# Nanobody substitutions against ribosomal protein uL18

Target, large ribosomal subunit protein uL18 from Acholeplasma laidlawii: MINKKSSNETRQKRHLRIRKHVIGTPDRPRLNVFRSNTAIYVQIINDETHNTLTSANTKELKVGANIEGAAALGKAVAEQALKLGITKVVFDRGGYLYHGRIKALADAARAAGLEF

Starting nanobody, numbered sequentially along the chain: QVQLQESGGGLVQAGGSLRLSCAASGRTDSTYVYGWFRQAPGKEREFVATIRSSGTFTYYTDSVKGRFTISRDNAKNTVYLQMNSLKPDDTAVYYCAAKVRPGRPVEEVNAYNYWGQGTQVTVSS

Predicted complex (target, then binder):
């Protein structure tokens, strides 16, 4: 049996290392990704003010936490961001590997017009 | 600095079409979002449509959806507004705007740094 707490602790340590170099600014806020067992969550964050500028998740969109749902989420958050004049972000993969759902989300956000 | 010049306005019968152009001169970059706004006599300037400089994102006010199309010619650094099925209520001075402040809604007049002089569109019944 895999120790779930140990796996999440490993992800959190990776995320802390990433955060040393991934900092959101007003001109280029941080697009952060988090996965739960049942949903994918994204936020766009101004780290200078510690404010979330916009957010989305697969449950709100009524899509699955799978590749297709991740792509829909990436498109949705990108469109929300663009409506707020946000065209550039720094991508924070949240300590997850850049493939599968995370990659699908990022690819869809880029296709919808976000630069990162 | 960016300068914007609208053209293509005029008088048209209801049901007709017009294509507005907005030529941008000066230095632009990938952060630019372009918008069309309009102002009818006695009314406030209102949002019509927006497009990202890459052309991959567009967004319209509800009253023009399906009738108006915003597009961009990257080679000419020009934004277009194709207006079909025109109605007398579309009569206004149409303004091109460019460069949205990050974190400001693209529908807001005060979100844009640069503005053109406007072009008159008159739709007769």
């Amino acid at each position: 049996m895999i120790n779930k707490k140990s796996s999440n602790e490993t992800r959190q340590k990776r995320h802390l290392r990433i955060r040393k170099h991934v900092i959101g600014t007003p001109d280029r806020p941080r697009l952060n990704v988090f996965r739960s067992n049942t949903a994918i969550y994204v936020q766009i964050i101004n780290d200078e003010t510690h404010n979330t500028l916009t957010s989305a998740n697969t449950k709100e969109l009524k899509v699955g936490a799978n590749i297709e749902g991740a792509a829909a989420l990436g498109k949705a958050v990108a469109e929300q961001a663009l409506k707020l004049g946000i065209t550039k972000v720094v991508f924070d993969r949240g300590g997850y590997l850049y493939h599968g759902r995370i990659k699908a989300l990022a690819d869809a956000a880029r296709a919808a017009g976000l630069e990162f | 600095q960016v300068q914007l010049q609208e053209s293509g306005g005029g008088l048209v019968q209801a049901g007709g079409s017009l294509r507005l152009s907005c030529a941008a001169s000066g230095r632009t970059d990938s952060t630019y979002v372009y918008g069309w706004f309009r102002q009818a006599p006695g009314k406030e300037r209102e949002f019509v449509a927006t497009i990202r400089s890459s052309g991959t994102f567009t967004y319209y006010t509800d009253s023009v959806k399906g009738r108006f199309t915003i597009s961009r010619d990257n080679a000419k650094n020009t934004v277009y507004l194709q207006m079909n099925s025109l109605k007398p209520d579309d009569t206004a001075v149409y303004y091109c705007a460019a460069k949205v402040r990050p974190g400001r809604p693209v529908e807001e007049v005060n979100a844009y740094n640069y503005w053109g002089q406007g072009t008159q569109v008159t739709v007769s019944s």

All structures and binding changes here are computed predictions, not experimental observations.

## Step 1: G103Y and R104Y

This CDR3 pair is predicted to diminish binding. In the starting design, the binder's G103 and R104 hydrogen-bond, backbone to backbone, with L84 at the end of a target helix. The variant has no reliable docked position. The rings may crowd that close approach, though neither can be blamed individually. The starting design remains the incumbent.

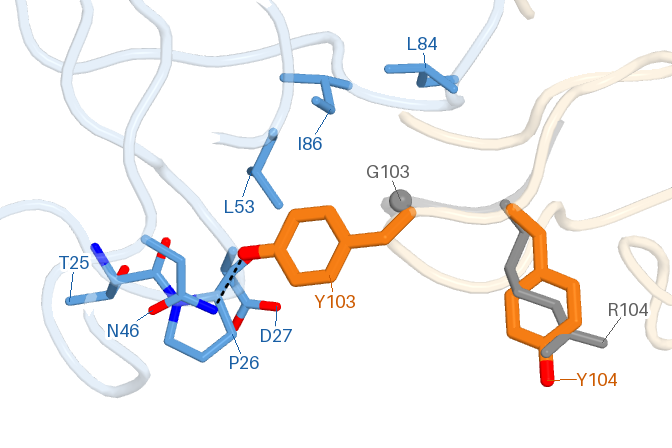
G103Y and R104Y near target D27, L84 and I86, with old side chains gray, new ones orange and target residues blue. Throughout, dashed lines are the polar contacts of just the one model drawn; a bond that most other predictions lack is treated as absent in the text.

## Step 2: R52I

The modelled interface improves with R52I in CDR2, which is kept. Arginine lay against target T87 and G113, hydrogen-bonded to the G113 backbone and formed a salt bridge with E115. Isoleucine rests against target L82 and G113, and binder S30 also loses its bond to E115. Nonpolar contact with L82 may be worth more than those polar links, which compete with water.

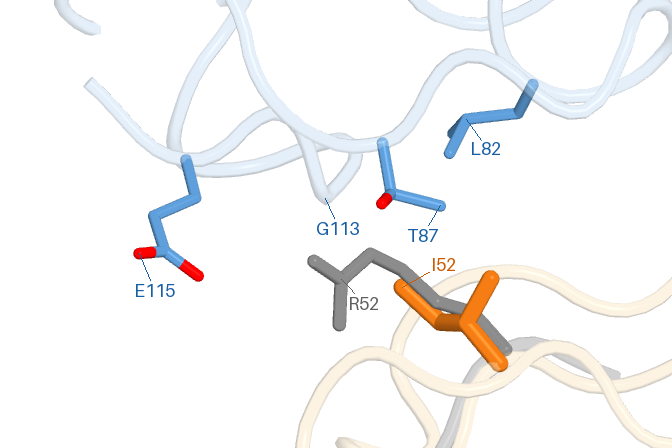
R52I with target L82, T87, G113 and E115.

## Step 3: Y32P and V106I

Together these are predicted to be severely damaging. The binder's Y32, in CDR1, had no lasting target contact, while V106, in CDR3, leaned on target K83 and shared a backbone hydrogen bond with it. The variant cannot be placed with confidence, so contacts offer no explanation. The incumbent stays.

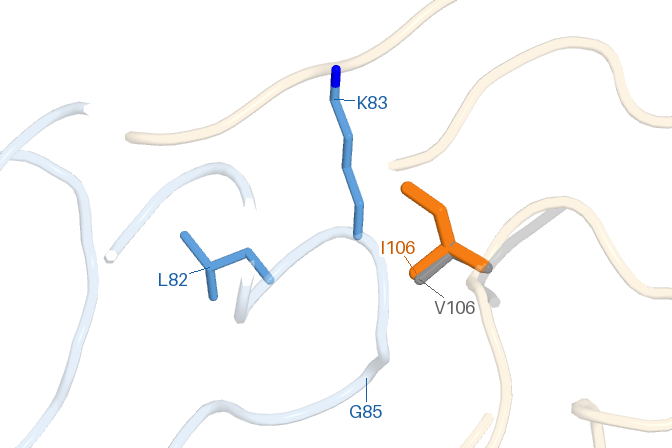
V106I, laid onto the earlier design's pose, with target L82, K83 and G85.

## Step 4: I52H and K99M

The pair is predicted to strengthen binding and becomes the incumbent. Where I52 touched target L82 and G113, histidine fits against L82 and G85 and hydrogen-bonds to T87 and the L82 backbone. Its compact, polar ring plausibly suits a helix end, where backbone carbonyls lack partners. In CDR3, M99 grazes target L84 and G85, whereas lysine made no steady contact. The two contributions cannot be separated.

Elsewhere, binder V33 and P102 gain contact with target G85, and S30 bonds to target K88. Binder V100 leaves G85, F57 leaves target E79, and R104 loses its bond to L84.

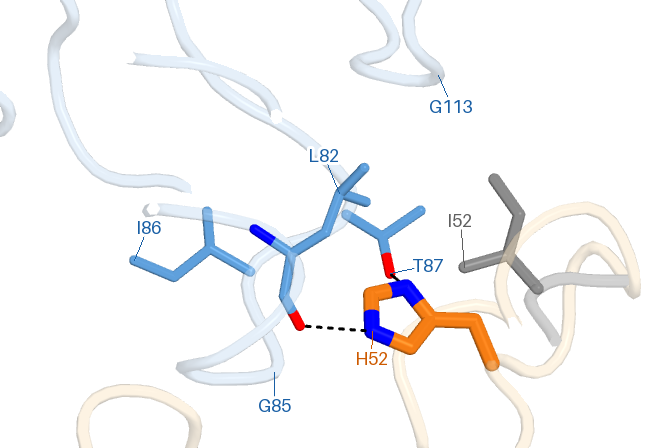
I52H with target L82, G85, T87 and G113.

## Step 5: Y32P and V106I

On the incumbent carrying H52 and M99, this pair is predicted to be advantageous, and it is carried forward. I106 keeps valine's backbone bond and contact with target K83, and its extra carbon reaches L84. P32 brushes target G85, although binder S30 loses its bond to K88 and F57 its contact with K83. The same substitutions fared badly in step 3, so their value apparently depends on the residues at 52 and 99.

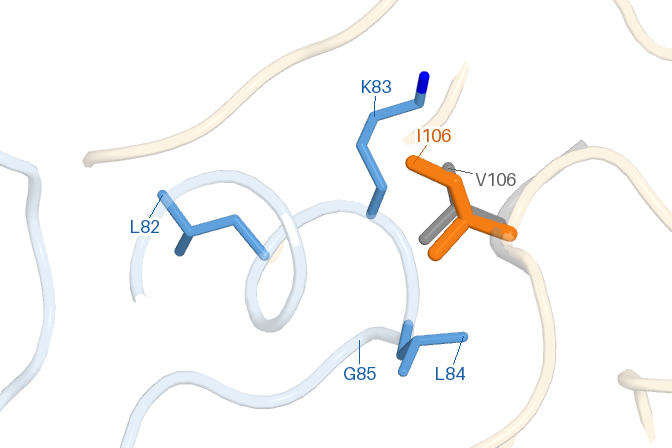
V106I with target L82, K83, L84 and G85.

## Step 6: G103F

G103F scores far below the incumbent and is dropped. The ring reaches target P29, L53 and I86, but glycine's backbone bond to L84 is lost, and binder R104 bonds there instead. Binder P102 comes away from target G85 and I86, and I106 from L84. The new hydrophobic contact seems to come at the cost of the loop's fit.

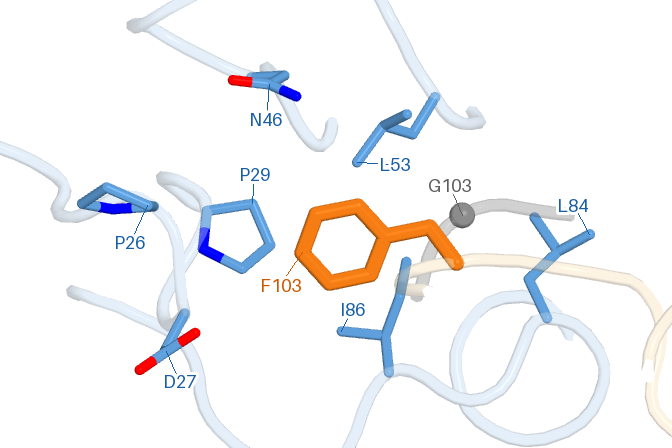
G103F with target P29, L53, L84 and I86.

## Step 7: P32K and I106V

These substitutions are predicted to be tolerated, with no clear gain, so the incumbent stands. K32 lightly touches target D27 as well as the G85 that proline brushed. V106 retains the backbone bond and contact with target K83 but gives up L84. Unless the changes offset each other, neither proline nor isoleucine's extra reach is essential.

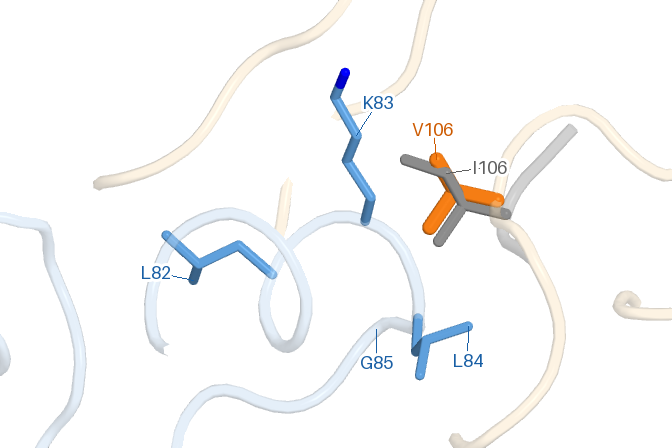
I106V with target L82, K83, L84 and G85.

## Step 8: I106Y

The modelled interface deteriorates sharply, and I106 stays. Tyrosine preserves the backbone bond and contact with target K83 but not the contact with L84. Valine lacked that too, so disturbance of CDR2 is a likelier cause. Binder H52 now lies against target T87 without hydrogen-bonding to it, Y59 leaves K83, and F57 picks up target G113.

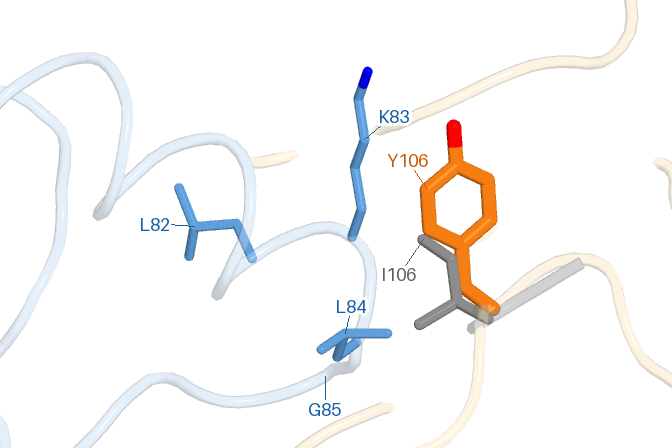
I106Y with target L82, K83, L84 and G85.

## Step 9: S54T

Predicted binding is essentially unchanged by S54T in CDR2, and the incumbent is retained. Serine and threonine both only skim target T87 and E115, so the added methyl appears to find nothing useful at this edge.

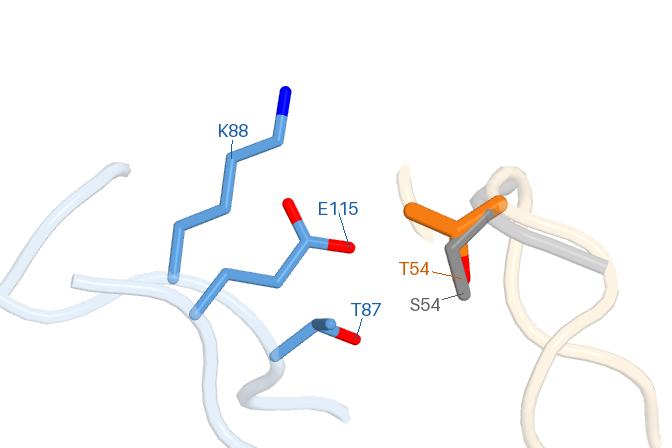
S54T with target T87, K88 and E115.

## Step 10: I106W

Tryptophan is predicted to weaken binding greatly and is not kept. Isoleucine bonded to the target's K83 backbone and nestled against K83 and L84, whereas this variant finds no dependable binding arrangement. Taken with tyrosine, this suggests too little room for an aromatic ring.

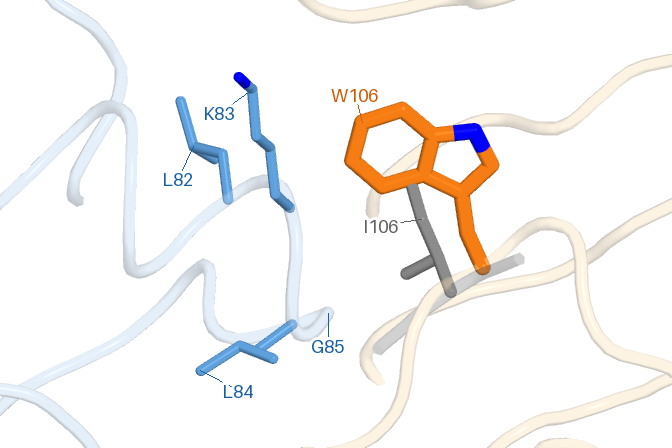
I106W with target L82, K83, L84 and G85.

## Step 11: V33L and S54P

This combination scores far below the incumbent and is set aside. In CDR1, L33 extends valine's contact with target G85 to T87, while P54 loses serine's faint touch on T87 and E115. Binder H52 loses its hydrogen bonds to T87 and the L82 backbone, along with its packing against L82. Leucine may crowd the histidine, or proline may reshape CDR2.

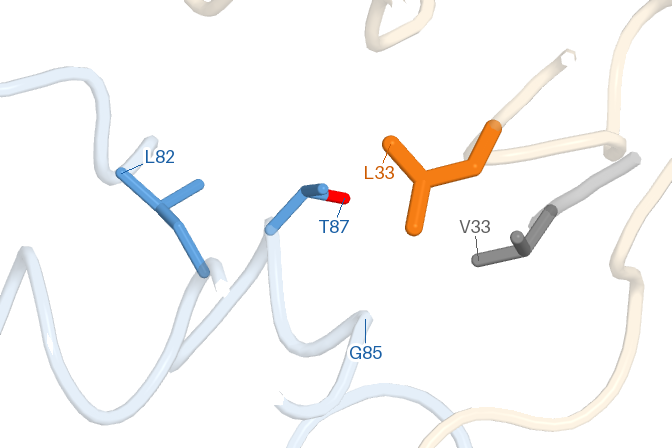
V33L with target L82, G85 and T87.

## Step 12: R101E and I106W

A large loss of binding is predicted, leaving the incumbent in place. Binder R101 only grazed target P26, while I106 held K83 and L84. The variant's placement is too uncertain to assign contacts. Tryptophan alone was already very damaging in the model, so little can be learned about the charge reversal.

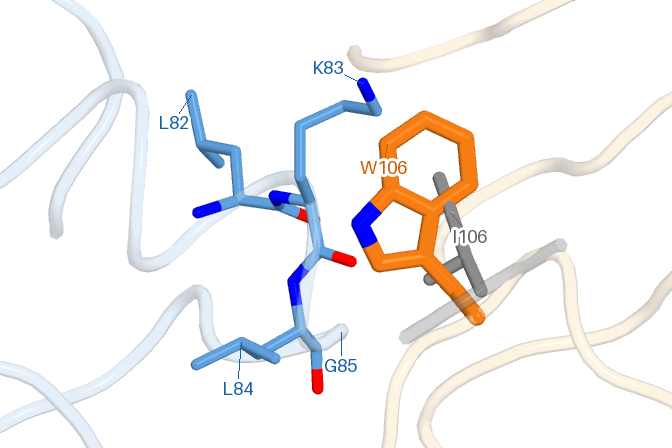
I106W, laid onto the earlier design's pose, with target L82, K83, L84 and G85.

## Step 13: E107D

This CDR3 substitution scores level with the incumbent and is not adopted. The shorter aspartate loses glutamate's marginal contact with target K83, and binder R104 regains its backbone bond to L84. Either both changes matter little or they cancel.

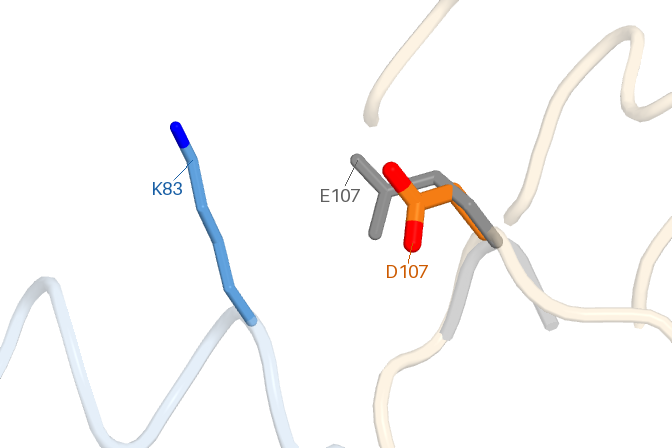
E107D with target K83.

## Step 14: S54A, P102I and A111S

The trio is predicted to boost binding and becomes the incumbent. In CDR3, P102 lay against target P26, G85 and I86. Isoleucine keeps G85 and I86 and exchanges P26 for D27 and P29, plausibly filling this largely nonpolar patch better. A54 settles against target T87, which serine only skimmed. Binder position 111 makes no steady contact before or after. The contacts point to I102 and A54, but no variant isolates either.

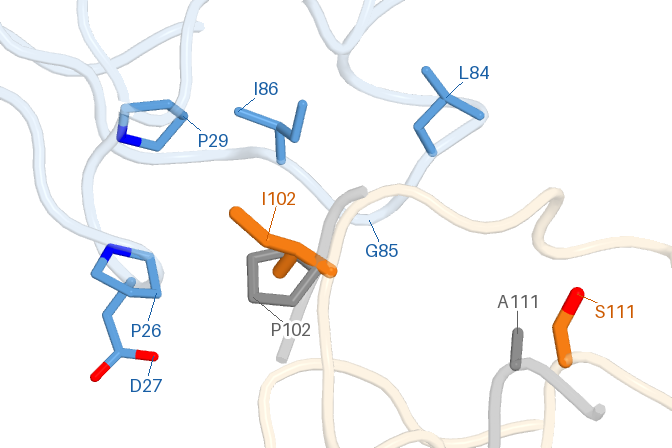
P102I and A111S with target P26, D27, P29, G85 and I86.

## Step 15: P32S and G103S

Predicted binding weakens drastically, and the incumbent holds. Binder P32 merely brushed target G85, whereas G103 bonded to the L84 backbone. No trustworthy complex emerges for the variant. Position 32 accepted lysine earlier, so suspicion falls on G103S, perhaps because the loop needs glycine's backbone freedom, but the pair leaves this unproven.

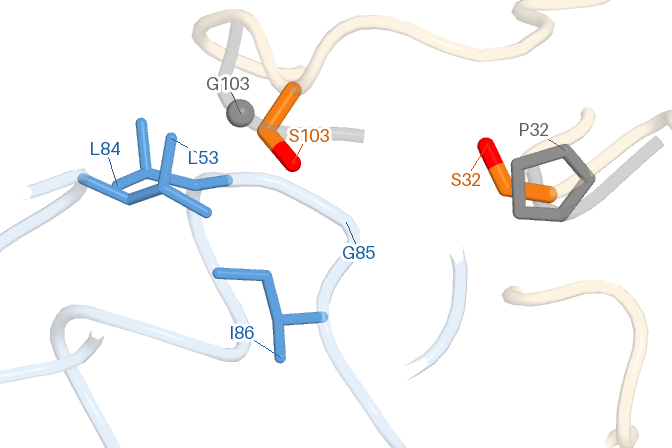
G103S and P32S, laid onto the earlier design's pose, with target L53, L84, G85 and I86.

## The final design

The best design comes from step 14 and carries Y32P, R52H, S54A, K99M, P102I, V106I and A111S. It scores far above the start, with a confidently predicted interface.

Final sequence: QVQLQESGGGLVQAGGSLRLSCAASGRTDSTPVYGWFRQAPGKEREFVATIHSAGTFTYYTDSVKGRFTISRDNAKNTVYLQMNSLKPDDTAVYYCAAMVRIGRPIEEVNSYNYWGQGTQVTVSS

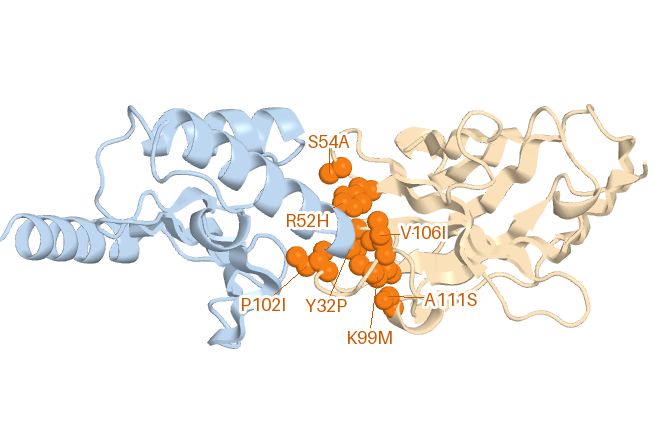
The whole final complex, with the target pale blue, the binder pale orange and side chains that differ from the start as orange spheres.

## What this target wants

The predictions favor a binder that grips the target's L82–L84 helix end and the following G85–T87 loop. Binder G103 and I106 supply backbone hydrogen bonds to target L84 and K83, respectively. Glycine is preferred at 103, since every variant replacing it scores lower. Position 106 suits a branched aliphatic residue, isoleucine or valine.

At binder position 52, the model favors histidine (introduced alongside M99), bonded to target T87 and the L82 backbone. The original salt bridge to target E115 appears dispensable. Modest nonpolar side chains surround these anchors: V33 against target G85, A54 against T87, P105 against L84, and I102 across D27, P29, G85 and I86. Binder F57 covers target L82, and Y59 both contacts and hydrogen-bonds to K83, though neither was varied.

The predictions argue against aromatic rings at binder positions 103 and 106, and against changes that dislodge H52, such as V33L with S54P. Conservative swaps at 54 and 107 offer no predicted gain. A pair rejected on one background can still deserve another test once the interface has changed.